# Side-chain swaps in a minibinder for a Thermoflexus HEAT repeat protein

The target is a HEAT repeat domain-containing protein from Thermoflexus.

Target sequence: MTEMKESSAEIAEYIRALGSPDPAKVQAARRALVARGAQVVEALWAARDHADGLLRWEITRTLVEIRDPQVADRLVQIMIDDPDPGIRWMAAEGLVGLGEASLRPLLEALIHHSDSPWLRQGAHHVLKALVTGPHGSSLRPVLQALESMEPVLQVPLAAQQALMSLGLLR

Starting binder sequence: MELVSKEELAERYGEPVAEFNGAEIYRNPDDPDKYIFAIPDGDDFSIDVISEESYYRIIRANQ

In silico complex, binder last:
Amino acid sequence: MTEMKESSAEIAEYIRALGSPDPAKVQAARRALVARGAQVVEALWAARDHADGLLRWEITRTLVEIRDPQVADRLVQIMIDDPDPGIRWMAAEGLVGLGEASLRPLLEALIHHSDSPWLRQGAHHVLKALVTGPHGSSLRPVLQALESMEPVLQVPLAAQQALMSLGLLR
Amino acid sequence: MELVSKEELAERYGEPVAEFNGAEIYRNPDDPDKYIFAIPDGDDFSIDVISEESYYRIIRANQ
Repeated sequence: MTEMKESSAEIAEYIRALGSPDPAKVQAARRALVARGAQVVEALWAARDHADGLLRWEITRTLVEIRDPQVADRLVQIMIDDPDPGIRWMAAEGLVGLGEASLRPLLEALIHHSDSPWLRQGAHHVLKALVTGPHGSSLRPVLQALESMEPVLQVPLAAQQALMSLGLLR
Repeated sequence: MELVSKEELAERYGEPVAEFNGAEIYRNPDDPDKYIFAIPDGDDFSIDVISEESYYRIIRANQ
């Protein structure tokens, strides 16, 4: 109880420091959060709901640098929802770095949100990077649908077929 | 979201002033407080606008 409460207060302090105007304080806080790994992901995500653009940038960068598969669904959400194109692009690059862990959350989002141009743009980037890997034959039809004349209509079907082919359906 | 070729980016905006994970950033001739953020999209680029603050976050992150 006391140890967990003190750890939570320490994490909250580092997250507040991500919003500092002092770049050295931001860097130190980010490194401390990354060193803690997956255990800080929930706190970082919760802080995002009230964050301005500076803090949202640093939270996203911290999530990407943690490089834990746990963040993949959160990076997909950022790629869909963040109003800042730089933050959305950083999330897409983070999904590339997570590799196979990105596939289920990305493909599920494509099934349900194919009308999102931001999602289609980010997903195109991620899948183009991943299609050269071991799952390329399953992913190539999704990439082709994204590049088609009617991606809003074709991508959900292709994404569902890819999930089935990869054995990732729930 | 507008798609443009690399040739059209150069015609409109000149040379990029920064790069971020493969995206290119250009000065905005119509609004000096904003920058053009060009994201690779197939053989072309998708264009959006970012604030001066977002631009400075990008170049500081690259240091």

All structures and effects on binding described here are computed estimates, and none has been tested by experiment.

## M1A

After the swap M1A, does the binder attach better than the template, meaning the best design so far, here the starting sequence?

Prediction: No, it is expected to attach less well. At the binder's N-terminus, M1 lies against target P117, W118 and Q121. Alanine keeps no lasting contact, probably because its methyl group cannot span the distance that methionine covers.

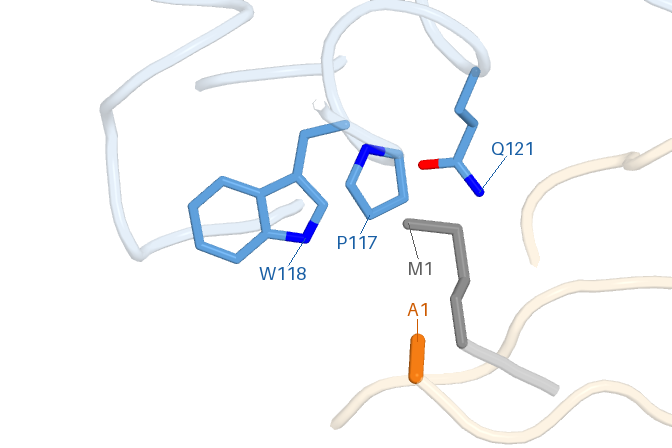
M1A beside target P117, W118 and Q121, with the old side chain in gray, the new one in orange and target residues in blue. Throughout, dashed lines are the polar contacts of just the one model drawn; the description keeps to bonds found in a majority of the models.

## R57K

Does the R57K variant lose or gain affinity relative to the template?

Prediction: It loses affinity. R57, in the binder's second helix, rests on target L54 and W57. Lysine keeps those contacts and adds a hydrogen bond to the backbone of target G53, while binder M1 parts from target Q121. The charge is unchanged, so arginine's broad, flat tip may be what suits this spot.

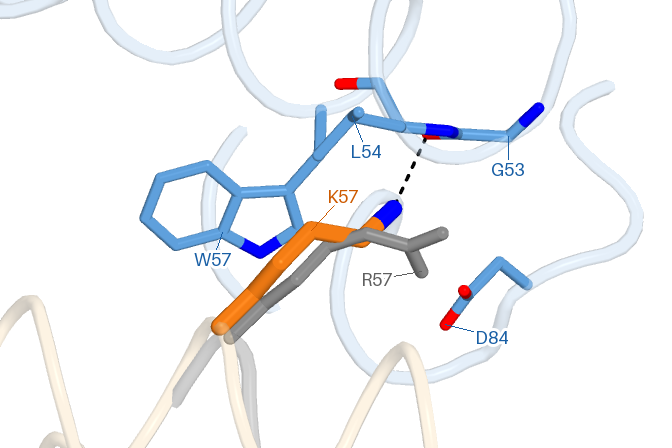
R57K with target G53, L54, W57 and D84.

## F37L

Where does the F37L variant land relative to the template?

Prediction: Far below it. On the binder's fourth strand, F37 covers target P85, G86 and W89. With leucine, the binder cannot be placed reliably on the target. Leucine is also hydrophobic, which suggests that the shape of the side chain matters here.

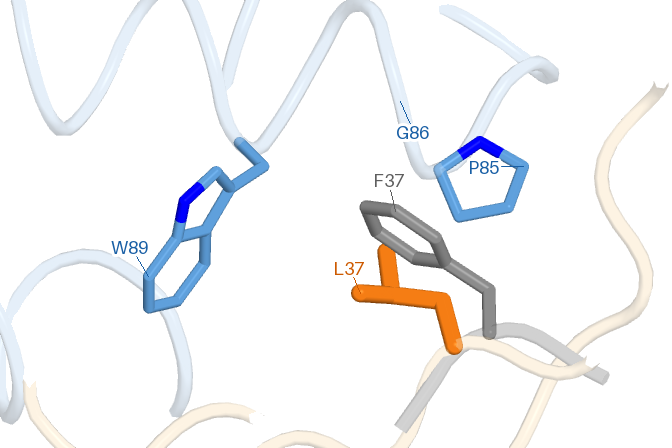
F37L with target P85, G86 and W89.

## F37K

Does the binder attach better with F37K?

Prediction: No, it is expected to attach far less well. The template's contacts with target P85, G86 and W89 give way to an uncertain binding arrangement. A flexible, charged lysine is plausibly a poor match for a patch of proline, glycine and tryptophan.

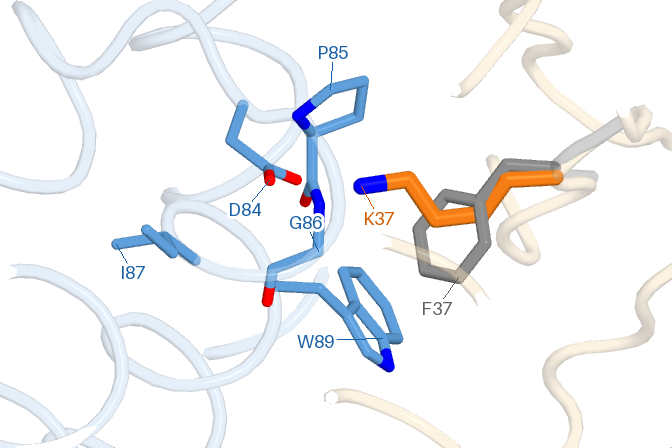
F37K laid onto the template's pose, with target D84, P85, G86, I87 and W89.

## I58L

Is affinity gained or lost with I58L?

Prediction: It is lost. I58, in the binder's second helix, leans on target W57. Leucine has the same size but branches farther from the backbone, which may spoil the fit against that ring. The modeled complex is too uncertain to confirm this.

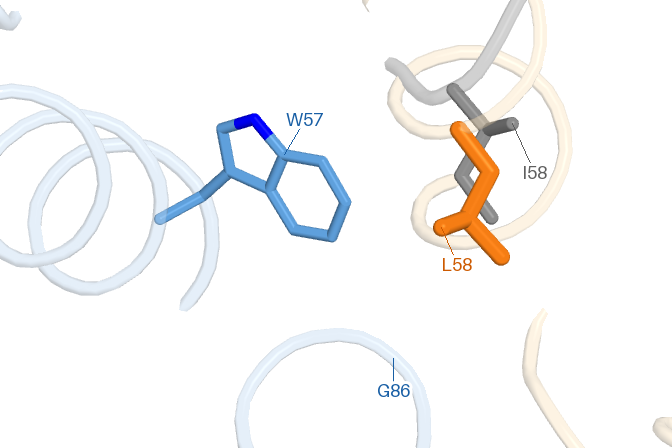
I58L with target W57 and G86.

## F20M

Where does F20M stand against the template?

Prediction: Below it. F20, on the binder's second strand, nestles among target W57, W89 and M90, and its backbone hydrogen-bonds to W89. The methionine variant has no dependable placement. A rigid aromatic ring probably fills this hydrophobic space better than a flexible chain.

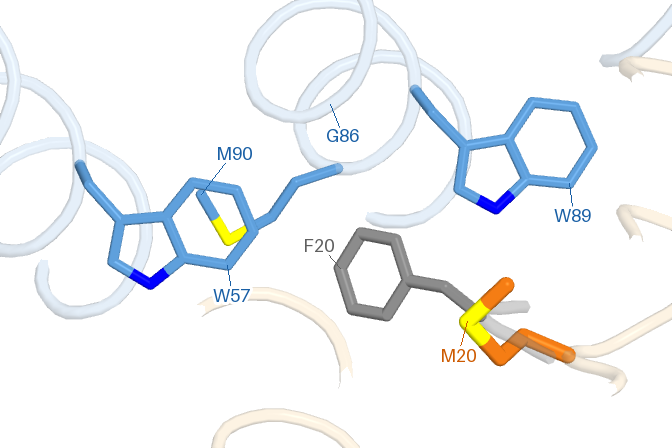
F20M with target W57, G86, W89 and M90.

## I39A

After I39A, does the binder hold the target better than before?

Prediction: Yes, it is expected to hold better. I39, on the binder's fourth strand, touches target W89 and Q121, whereas alanine touches only W89. The contacts alone do not explain the gain, though a smaller side chain may ease crowding beside the tryptophan. I39A joins the template.

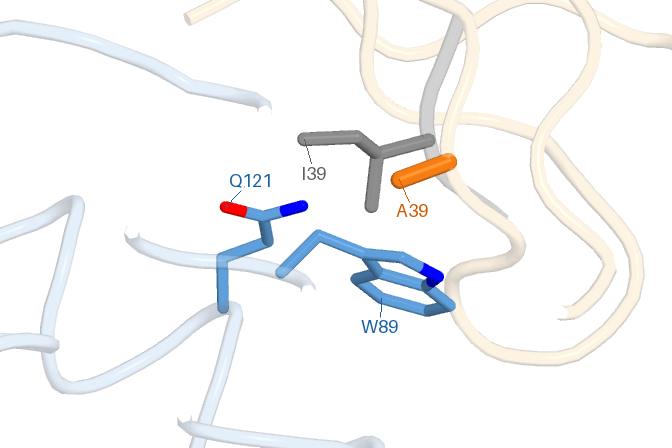
I39A with target W89 and Q121.

## P40L

Does the P40L variant lose or gain affinity against the updated template?

Prediction: It loses a great deal. P40, on the binder's fourth strand, sits against target W89. Leucine meets target H124 and E147 instead, and the binder shifts.

Binder N21 now reaches target K128, binder A39 reaches target Q121, and binder D41 forms a salt bridge with target R120. However, binder F20 leaves target W57 and M90, and binder M1 leaves target Q121. The new contacts apparently cannot make up for the disturbed hydrophobic center.

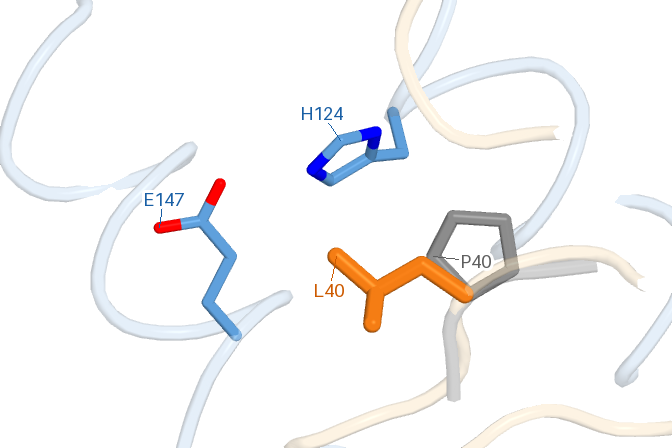
P40L with target H124 and E147, the old binder laid onto the new pose.

## A39H

Where does the A39H variant land?

Prediction: Far below the template. Binder A39 fits against target W89, but histidine leaves the binder's position unresolved. Since alanine also outperforms isoleucine, the likely lesson is that this site has little room.

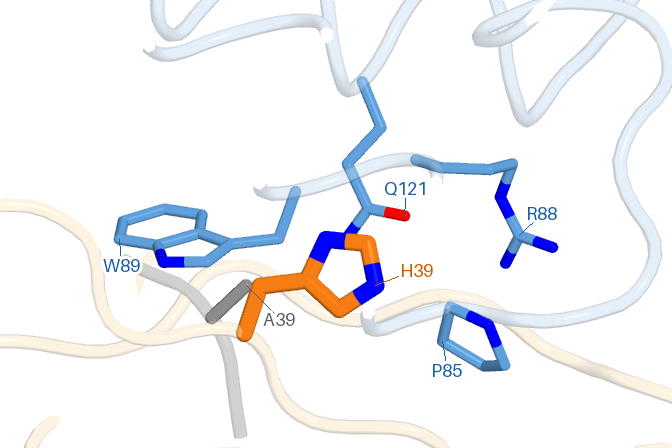
A39H with target P85, R88, W89 and Q121.

## P40S

Does P40S make the binder attach better?

Prediction: No, modeled attachment is far weaker. Proline contacts target W89, while the serine variant yields no trustworthy complex. With both a larger hydrophobic residue and a small polar one faring badly, proline's ring and its restraint on the backbone may both matter.

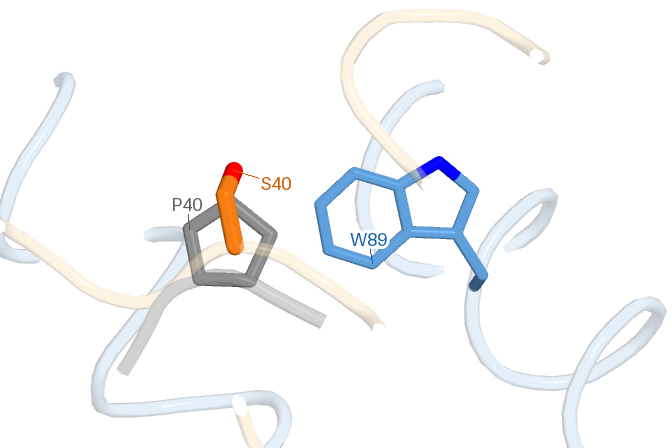
P40S with target W89.

## A61L

Does A61L raise or lower affinity?

Prediction: It lowers affinity sharply. A61, in the binder's second helix, only grazes target W57 and R61, and leucine makes fuller contact with both. That added contact does not account for the loss, though the extra bulk may be hard to accommodate.

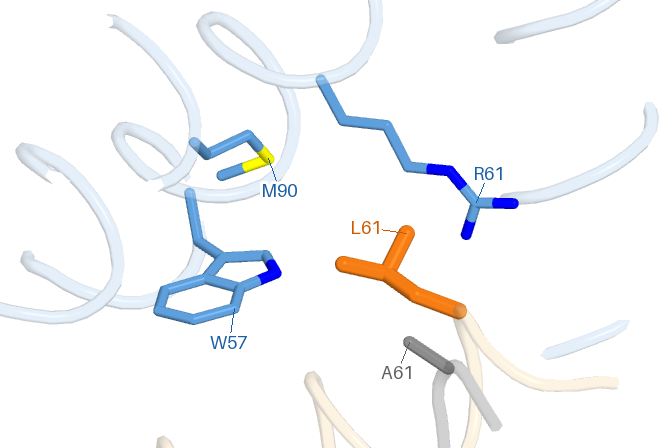
A61L with target W57, R61 and M90.

## A23I

How does the A23I variant compare with the template?

Prediction: It falls far below. A23, on the binder's third strand, touches target W89, as does isoleucine. The backbone of binder P40 gains a hydrogen bond to target H125, but binder M1 loses target P117 and W118, and binder F20 loses target W57. The larger side chain may act as a wedge that lifts other parts of the binder away.

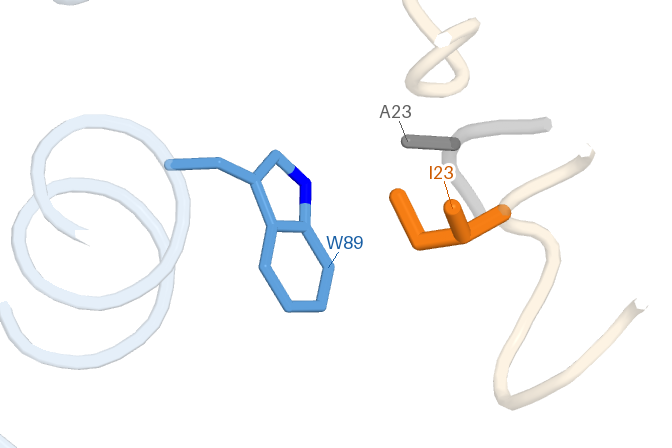
A23I with target W89.

## F37V

Is the binder's attachment any better after F37V?

Prediction: No, it is expected to be far worse. Where phenylalanine spans target P85, G86 and W89, valine leaves the docking in doubt. Short and branched, it probably cannot supply the flat face that leucine and lysine also lack.

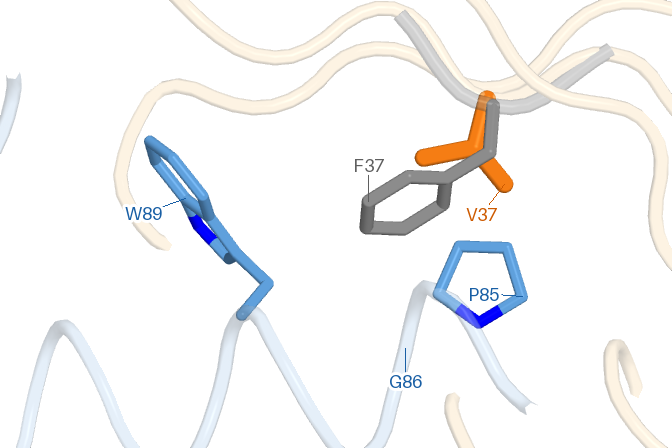
F37V laid onto the template's pose, with target P85, G86 and W89.

## D43E

Does the D43E variant lose or gain affinity?

Prediction: Neither, as it is about level with the template. D43 lies in a binder loop and only brushes target K128. Glutamate carries the same charge on a longer arm, yet the contact stays marginal. The template keeps aspartate.

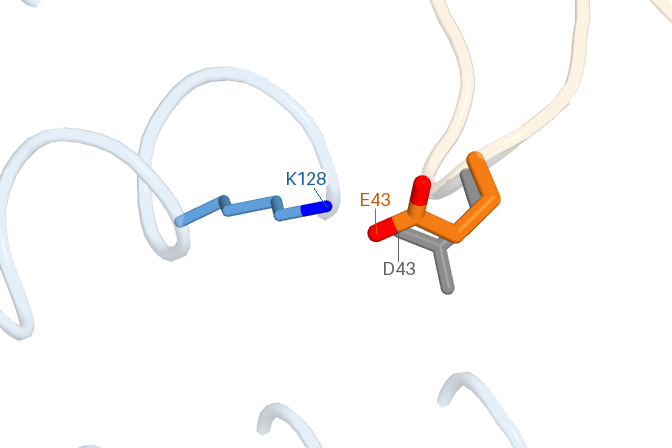
D43E with target K128.

## F37H

Where does F37H land relative to the template?

Prediction: Above it. Histidine keeps phenylalanine's contacts with target G86 and W89 but gives up P85. Binder P40 gains a backbone hydrogen bond to target H125, binder D41 settles against target H124, and binder M1 loses target P117.

Of the replacements tried here, only histidine preserves a flat aromatic ring, suggesting that shape counts for more than hydrophobicity. F37H is carried forward with I39A.

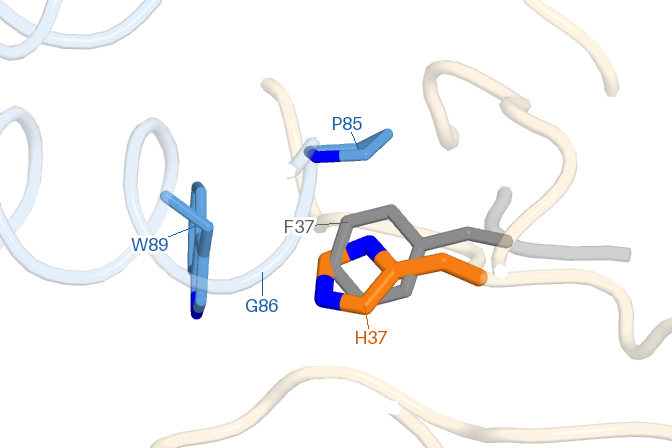
F37H with target P85, G86 and W89.

## D41Y

With D41Y, does the binder attach better than before?

Prediction: Yes, it is expected to attach far better. D41, on the binder's fourth strand, hydrogen-bonds to target H124 and touches both H124 and H125. Tyrosine lies across target Q121, H124, L146 and E147 and hydrogen-bonds to the backbone of L146. Its broad ring and polar tip probably suit this partly polar surface, much of which aspartate cannot reach.

Elsewhere, binder M1 picks up target P117 and R120, and target G86 trades binder H37 for binder F20. Hydrogen bonds are lost between binder P40 and target H125, and between binder R60 and the backbone of target S20. D41Y enters the template.

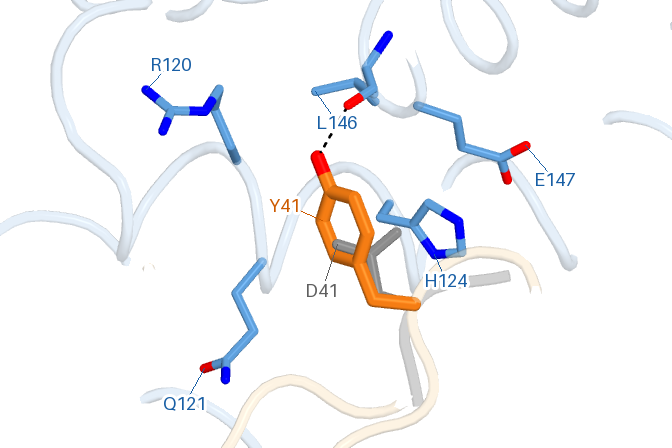
D41Y with target R120, Q121, H124, L146 and E147, the old binder laid onto the new pose.

## P40N

Does P40N gain or lose affinity relative to this template?

Prediction: It loses heavily. Asparagine exchanges proline's contact with target W89 for a hydrogen bond to target K128, and binder N21 gains one to target E93. Meanwhile, binder F20 loses target W57 and G86, along with its backbone hydrogen bond to W89. The added polar bonds seem a poor trade for a close fit around the tryptophans.

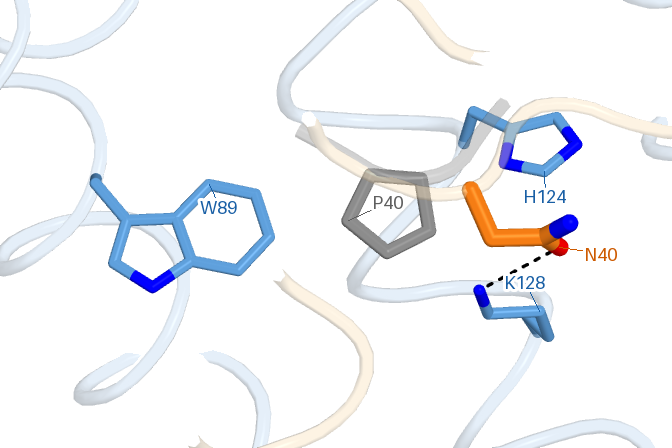
P40N with target W89, H124 and K128.

## The design with F37H, I39A and D41Y

The best design overall carries F37H, I39A and D41Y. It is predicted to bind far better than the starting binder, and its interface is modeled with confidence.

Final sequence: MELVSKEELAERYGEPVAEFNGAEIYRNPDDPDKYIHAAPYGDDFSIDVISEESYYRIIRANQ

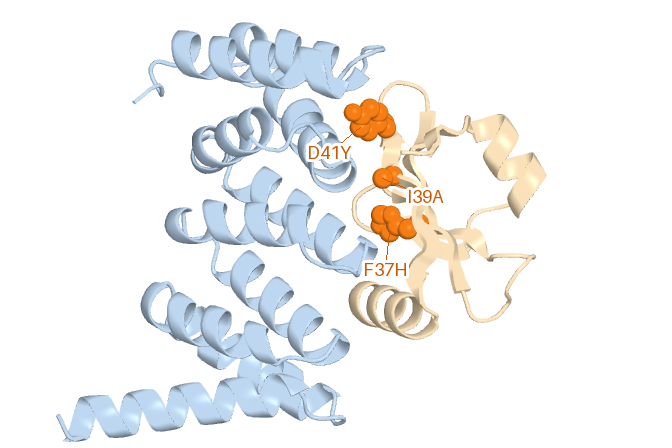
The whole final complex, with the target in pale blue, the binder in pale orange and side chains that differ from the start as orange spheres.

## What does this target want from a binder?

The predictions favor a close fit around target W89, built from binder positions 20, 23, 37, 39 and 40. They prefer aromatic rings at 20 and 37, with histidine the best tried at 37, small alanines at 23 and 39, and proline at 40. The largest gain comes from tyrosine at binder position 41, which extends the interface to target L146 and E147.

Around target W57, the favored binder residues are arginine at 57, isoleucine at 58 and alanine at 61. Near target P117 and Q121, binder M1 does better than alanine. The final model also has polar links from binder S46 to target Q121, binder D48 to target R88, and binder S54 and R57 to target D84, although no swap tests positions 46, 48 or 54.

The predictions argue against removing the binder's rings at 20 and 37, replacing its proline at 40, or adding bulk at 23, 39 or 61. They also disfavor new contacts at the edge of the interface when these come at the expense of the fit against target W57 and W89.